Substitutions in a nanobody against a bacterial thiolase

The target is 3-ketoacyl-CoA thiolase from an Actinomycetes bacterium, possibly a single domain of it.

Target sequence: MTIDWLLRDTAAPSDVAPLSEYLAGSAEGKLMLPFCAACQHPLDLDQLHCDECAHQVRVWQIVEPAGRVTVSIMMNRVDARYVKQEAAYPVIEVSLNSGHRIIVSTSTVSDAPIASGTEVRLEFVQVGTQYIPRIINTAVKG

Starting nanobody, numbered sequentially: QVQLVESGGGLVQPGRSLRLSCAASGYTISDYISAWYRQAPGKQRELVASIAIDGYTYYADSVKGRFTISRDNGKNTVYLQMNSLKPEDTAVYYCNVNARQYWGQGTQVTVSS

Folding the sequences together gives this model.
């Protein structure tokens, strides 16, 4: 299992709601994301109620770890308590094939954004005792 | 290839019970949300019940207390136990897996005297 190139162990996400199911899935190499219990609309990780029908119960399932880049920026502000890099690093929004949006970086070092519309897949990397998804950017180099 | 095959529908009198089954192949149901929807003539398809990976169940208000969704992971099958059936439960019932992604062809349930 690959250690994350970007985040220090101090930045490991806390196992608190709403992240518990997400992190449990990541530890098994599975992308676990929430859906509305009432209408099955995909929900963002931090979304506590459905924006389609207002129901307040979320349910979780595995989703395909693949999608399309919608926004890619280079983050210039570096907090040395949490980030190993002294230079800018990519922050990328992916619209997953499941309909979810997630914000991730690349699985290996990168100093460039990824073009909008690029199809990508995700893999999991280790931060402290937790696992998080990252865009596979090593598959392009072969 | 994902395939979902529903069975157990039919014509029954009000107050009776039916058990619908949905056998899945090409897909492991324990990793995903499973659901039953129904569609009556001239109406939109509606969610009847769903069961999440952790066993959380959701029921439409119109069926709460009468219908029970369950699954048997060893048989890769989802069930809907329908008790105290009413004429308004008459519809084609559809099995759904992976949050509206995969659908069976449906099974007719008709409740009439």
């Amino acid at each position: 299992m690959t250690i994350d190139w970007l985040l220090r162990d101090t930045a490991a996400p806390s196992d608190v709601a709403p992240l518990s199911e997400y992190l449990a899935g990541s530890a098994e190499g599975k992308l676990m994301l929430p859906f509305c219990a009432a209408c099955q609309h995909p929900l963002d990780l931090d979304q506590l109620h459905c924006d389609e029908c207002a129901h307040q119960v979320r349910v979780w399932q595995i989703v395909e770890p693949a999608g399309r880049v919608t926004v890619s920026i280079m983050m210039n502000r570096v907090d040395a308590r949490y980030v190993k890099q002294e230079a800018a690093y990519p922050v990328i929004e992916v619209s997953l094939n499941s309909g979810h949006r997630i914000i991730v970086s690349t699985s290996t070092v990168s100093d460039a954004p990824i073009a909008s519309g690029t199809e990508v897949r995700l893999e999991f990397v280790q931060v402290g005792t937790q696992y998080i998804p990252r865009i596979i950017n090593t598959a392009v180099k072969g | 290839q994902v395939q979902l095959v529903e069975s157990g529908g039919g014509l029954v009198q009000p107050g009776r019970s039916l058990r619908l089954s949905c056998a899945a192949s090409g897909y492991t149901i324990s990793d995903y949300i499973s659901a039953w929807y129904r569609q009556a003539p001239g109406k939109q398809r509606e969610l009847v019940a769903s069961i999440a990976i952790d066993g959380y169940t959701y029921y439409a208000d119109s069926v709460k207390g009468r219908f029970t969704i369950s699954r048997d992971n060893g048989k890769n099958t989802v069930y809907l136990q329908m008790n105290s059936l009413k004429p308004e439960d008459t519809a084609v019932y559809y099995c759904n897996v992976n949050a509206r992604q995969y659908w069976g062809q449906g099974t007719q349930v008709t409740v009439s005297s």

All structures and effects on binding described here come from computation rather than experiment.

Is predicted binding preserved, improved, or reduced following I33N+I53T? In the starting nanobody, our current lead, I33 in CDR1 rests against target F35, V59 and Q61 and hydrogen-bonds to Q61 through its backbone. I53 in CDR2 contacts target M32 and Q61.

Prediction: Greatly reduced. The mutant has no reliable placement on the target. Both substitutions replace nonpolar side chains with polar ones, which probably suit the greasy F35, V59 and M32 poorly.

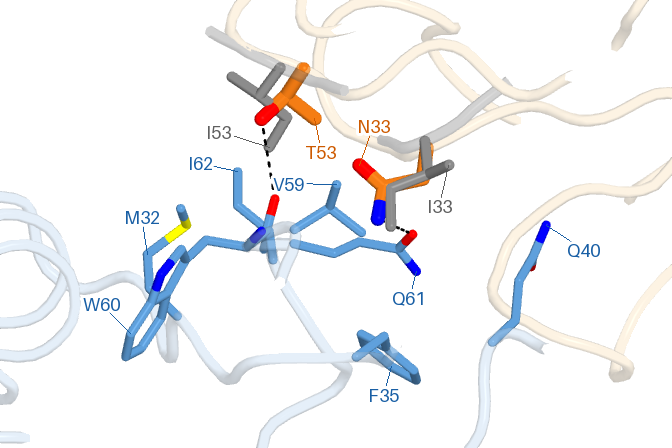
I33N+I53T near target M32, F35, V59 and Q61, with old side chains gray, new ones orange and target residues blue. Each close-up shows one of several predicted models, with close polar atoms joined by dashes; the text goes by what most predictions agree on, which may be fewer bonds.

Does Y56K+Y58P give tighter, looser, or the same modelled binding? Both tyrosines lie in CDR2, Y56 against target A37, V57 and V59, and Y58 against target A37, A38 and H55.

Prediction: Much looser. No dependable complex emerges. Lysine brings charge to a nonpolar patch and proline may distort the backbone, so either could be responsible.

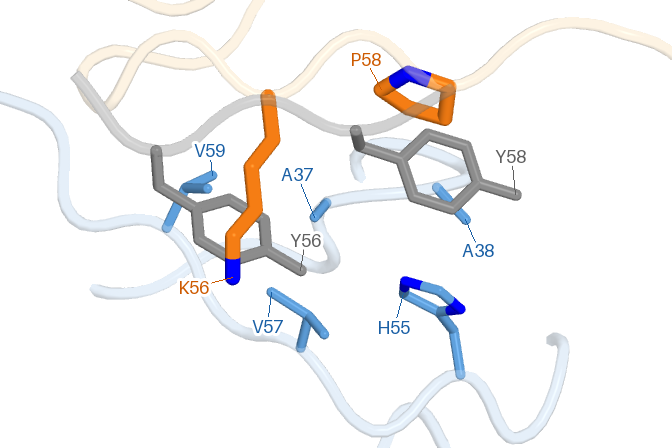
Y56K+Y58P near target A37, A38, H55, V57 and V59.

Is D31S+Y56W expected to help or harm binding? D31 in CDR1 forms a salt bridge with target K30 and lies against target I62, with a hydrogen bond between their backbones. Y56 covers target A37, V57 and V59.

Prediction: Harms, severely. The mutant's position is uncertain. Serine cannot form the salt bridge, and tryptophan may be too bulky for the tyrosine's place.

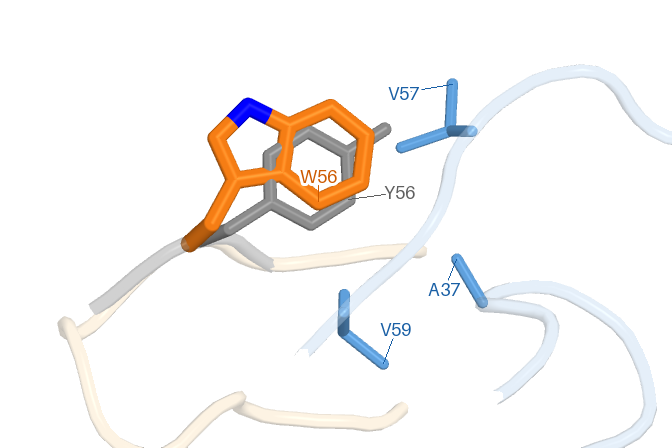
Y56W laid onto the earlier design's pose, beside target A37, V57 and V59.

Following Y58E+R100V, is computed binding preserved, improved, or reduced? Y58 contacts target A37, A38 and H55, while R100 in CDR3 leans on target Q40.

Prediction: Sharply reduced. No trustworthy arrangement is found. A carboxylate is a plausible mismatch for two alanines, and valine lacks arginine's reach.

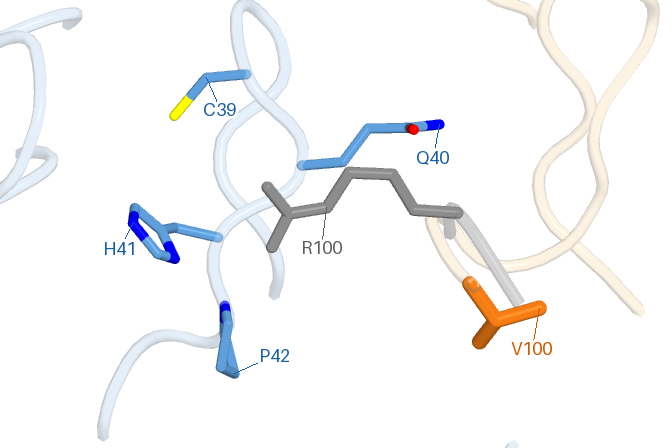
R100V laid onto the earlier design's pose, beside target C39, Q40, H41 and P42.

What is the predicted verdict on N98T+R100F: tighter, looser, or the same? In CDR3, N98 hydrogen-bonds to target Q61, and R100 rests on target Q40.

Prediction: Looser. The new contacts cannot be read with confidence. Threonine may be too short to reach Q61, and phenylalanine offers no polar group to Q40.

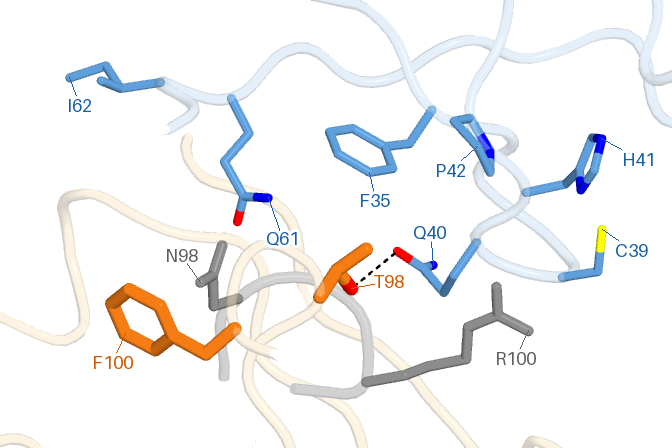
N98T+R100F near target Q40, P42 and Q61.

Should we expect S50H+R100H to help or harm binding? S50 in CDR2 only grazes target A37 and Q40, and R100 lies against that same glutamine.

Prediction: Harms, by a wide margin. The mutant finds no convincing fit. A ring may crowd the serine's space, although the loss of arginine could matter as much.

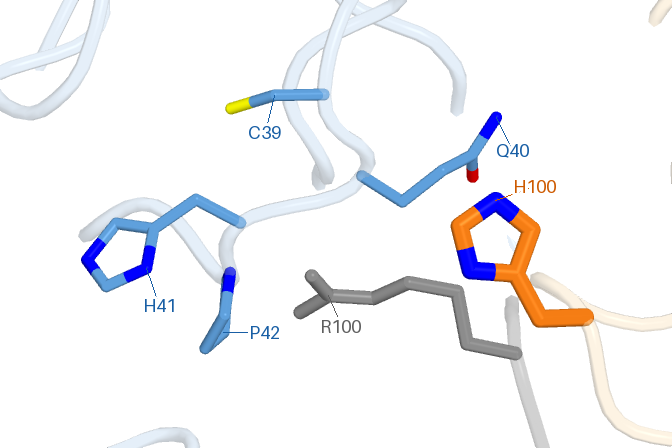
R100H near target C39, Q40, H41 and P42.

Does D31H+A99R preserve, improve, or reduce modelled binding? D31 contacts target K30 and I62, and A99 in CDR3 sits against target F35 and Q40.

Prediction: Greatly reduced. There is no reliable complex to inspect. Histidine gives up the negative charge, and a long, charged arginine probably fits badly where a methyl group meets F35.

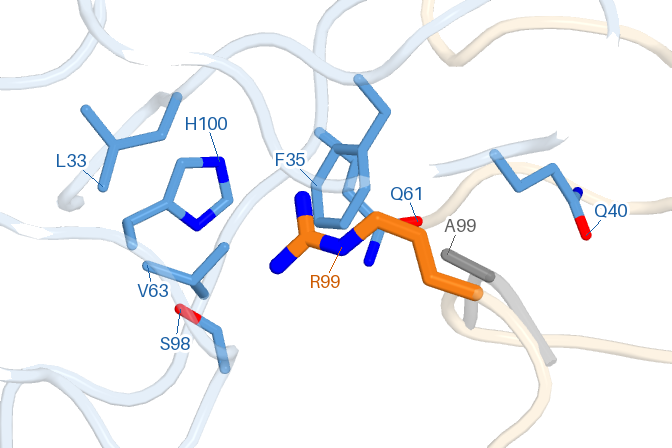
A99R laid onto the earlier design's pose, beside target F35, Q40 and Q61.

Is predicted binding tighter, looser, or the same with T28D+I53S? T28 in CDR1 has no consistent contact with the target, while I53 touches target M32 and Q61.

Prediction: About the same. D28 also makes no lasting contact, and S53 hydrogen-bonds to the backbone of target W60. Binder R100 gains a backbone hydrogen bond to target Q40 and a salt bridge with target E52, while binder D31 loses its backbone bond to target I62. Gains and losses may cancel, and the current lead stays. Since position 53 tolerates a polar residue, I33N becomes the likelier problem in the first mutant.

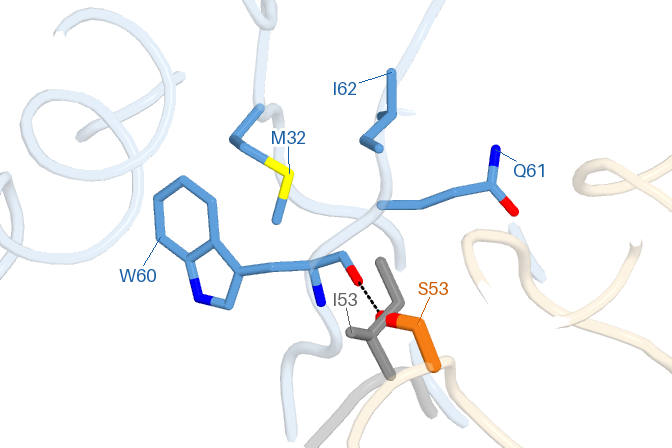
I53S near target M32, W60, Q61 and I62.

Plainly put, is Y58H+Q101I predicted to help or harm binding? Y58 lies against target A37, A38 and H55, and Q101 in CDR3 has no regular partner on the target.

Prediction: Helps. H58 keeps both alanine contacts but not the one with H55, I101 just brushes target N97, and binder A99 loses contact with target Q40. A smaller ring evidently can cover the alanines, but these contacts do not explain the gain. Both substitutions enter the current lead.

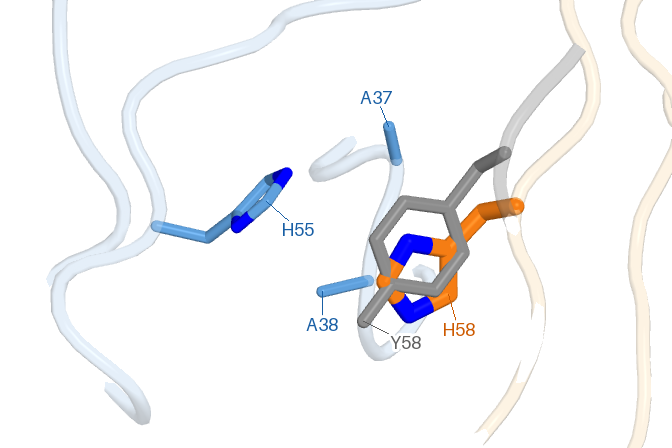
Y58H near target A37, A38 and H55.

Is predicted binding preserved, improved, or reduced following D31P+A99V? In the current lead, D31 rests on target I62, with no salt bridge, and A99 on target F35.

Prediction: Improved. V99 contacts target F35, Q40 and Q61 and adds a backbone hydrogen bond to Q61, while P31 lightly touches target Q61 and I62. Binder L47 now meets target Q40, binder Y37 and R100 no longer press against it, and binder Y56 loses target V59. Valine may fill spare room and proline may stiffen CDR1, but their effects cannot be separated. Both are carried forward.

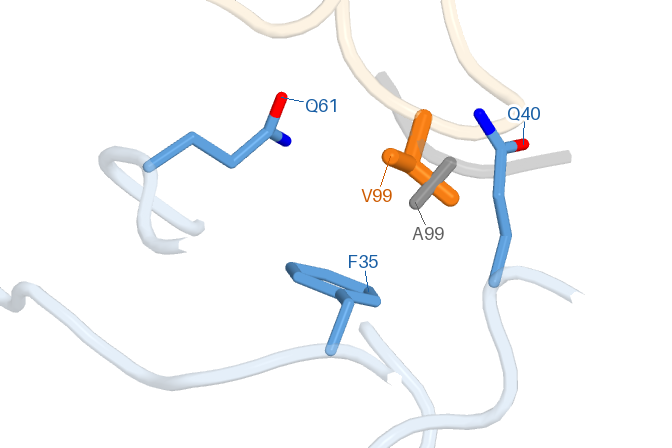
A99V near target F35, Q40 and Q61.

Does S50A+N98T make computed binding tighter, looser, or the same? S50 skims target A37 and Q40, and N98 hydrogen-bonds to target Q61.

Prediction: Much looser. The mutant cannot be placed reliably. N98T has now accompanied two setbacks, suggesting that the asparagine's hydrogen bond matters, though the serine's hydroxyl may count too.

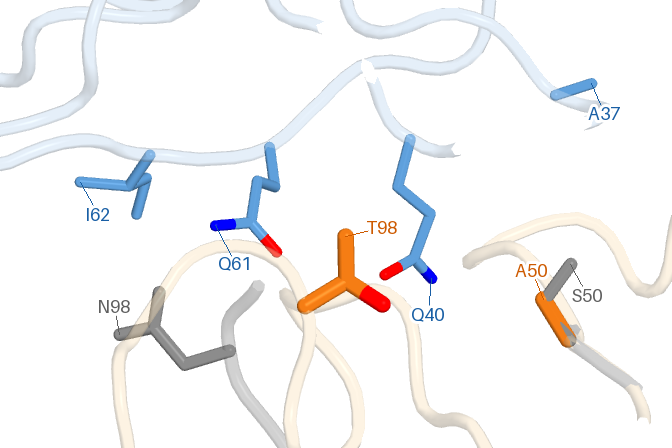
S50A+N98T laid onto the earlier design's pose, beside target A37, Q40, Q61 and I62.

Is N98Y+V99F expected to help or harm binding? N98 and V99 both hydrogen-bond to target Q61, the valine through its backbone, and V99 also fits against target F35 and Q40.

Prediction: Harms, severely. No credible complex forms. Two adjacent aromatic rings probably overfill a space suited to compact side chains.

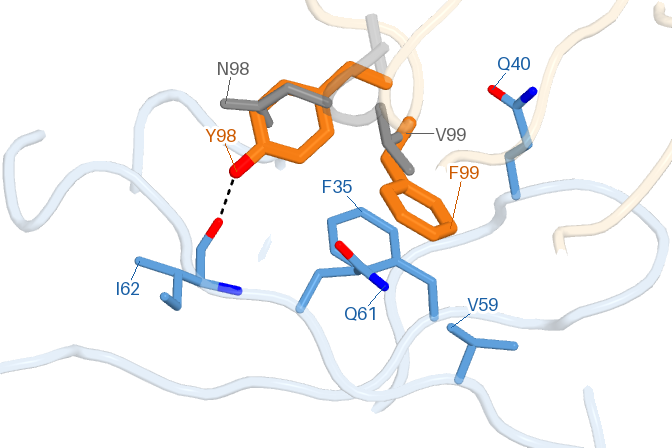
N98Y+V99F near target F35, Q40 and Q61.

Following S50Q+Y56F, is modelled binding preserved, improved, or reduced? S50 makes glancing contact with target A37 and Q40, and Y56 now rests on target A37 and V57.

Prediction: Sharply reduced. The mutant's placement is unresolved. Phenylalanine removes only a hydroxyl, so crowding by glutamine is a reasonable suspect. Yet the mutant with the small A50 also fares badly, so size may not be the whole story.

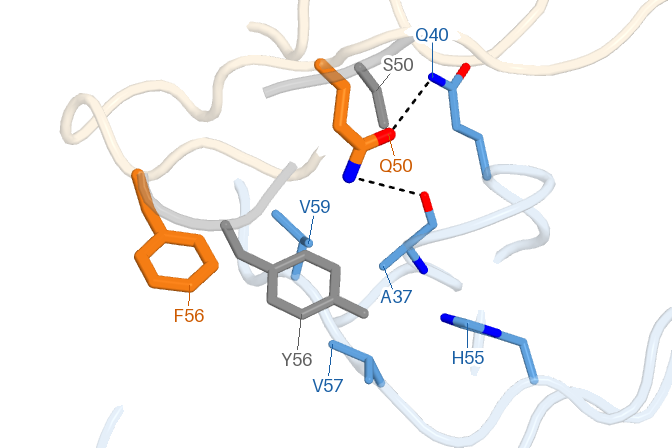
S50Q+Y56F near target A37, Q40, V57 and V59.

What is the predicted verdict on Y32L+Y56K: tighter, looser, or the same? Y32 in CDR1 lies against target I62, and Y56 against target A37 and V57.

Prediction: Much looser. Again no dependable fit is found. Y56K recurs from an earlier setback, consistent with charge being unwelcome on this nonpolar patch.

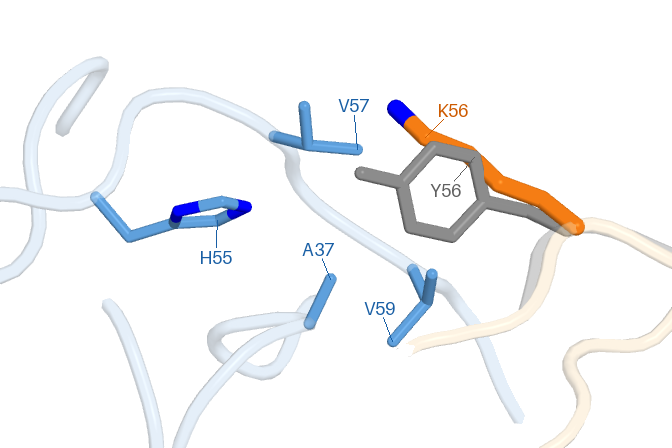
Y56K laid onto the earlier design's pose, beside target A37, V57 and V59.

Should we expect Y32G+I53H to help or harm binding? Y32 rests on target I62, while I53 now only brushes target M32 and W60.

Prediction: Harms. G32 merely grazes target Q61, and H53 grazes target E21 and W60. Removing the ring from I62 is a likely cost, and histidine seems to offer little in return.

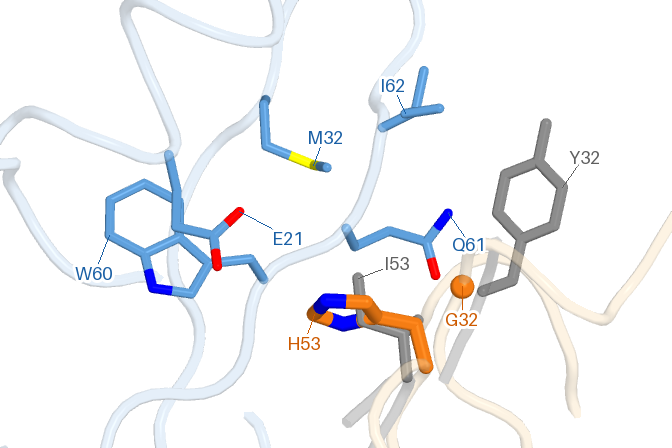
Y32G+I53H near target E21, W60, Q61 and I62.

Is predicted binding preserved, improved, or reduced following A35S+D54R? A35 in CDR1 is in faint contact with target Q40, and D54 in CDR2 has no steady partner on the target.

Prediction: Improved. S35 hydrogen-bonds to Q40, R54 forms a salt bridge with target E21, and binder Y56 regains target V59. The hydroxyl suits the glutamine's amide, and the charge reversal suits the nearby glutamate, so either or both may contribute. This mutant becomes the current lead.

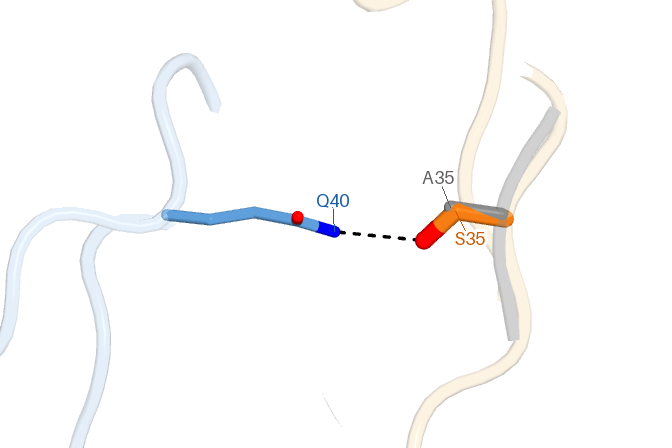
A35S beside target Q40.

The best design overall carries D31P+A35S+D54R+Y58H+A99V+Q101I. Its modelled interface is confident, and its predicted binding is far better than that of the starting nanobody.

Final sequence: QVQLVESGGGLVQPGRSLRLSCAASGYTISPYISSWYRQAPGKQRELVASIAIRGYTHYADSVKGRFTISRDNGKNTVYLQMNSLKPEDTAVYYCNVNVRIYWGQGTQVTVSS

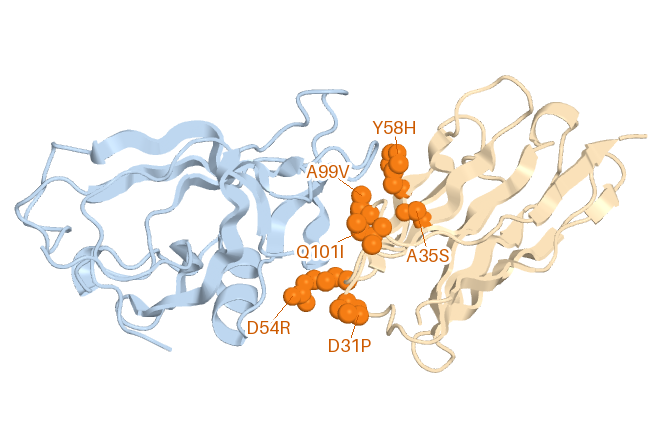
The whole final complex, with the target pale blue, the binder pale orange and the side chains that differ from the start as orange spheres.

What does this target want from a binder? Substitutions always come in pairs here, so preferences at single positions are inferences. The predictions favor nonpolar cover for target F35 and V59, supplied by binder I33, A52 and V99, and rings at binder positions 32, 56 and 58: tyrosine on target I62, tyrosine on target A37, V57 and V59, and histidine on target A37 and A38.

They also favor hydrogen-bond partners for two target glutamines. Q61 pairs with binder N98 and the backbones of binder I33 and V99. Q40 pairs with binder S35 and framework Y37, and through its backbone with binder R100. A positive side chain at binder position 54 complements target E21, whereas the starting salt bridge to target K30 appears dispensable.

The predictions argue against a polar residue at binder position 33, charge at 56 or 58, proline at 58, bulk at 98 or 99, and removing the ring at 32. Binder S50, Y56, N98 and R100 are best left alone, since every mutant that alters one is predicted to bind less well.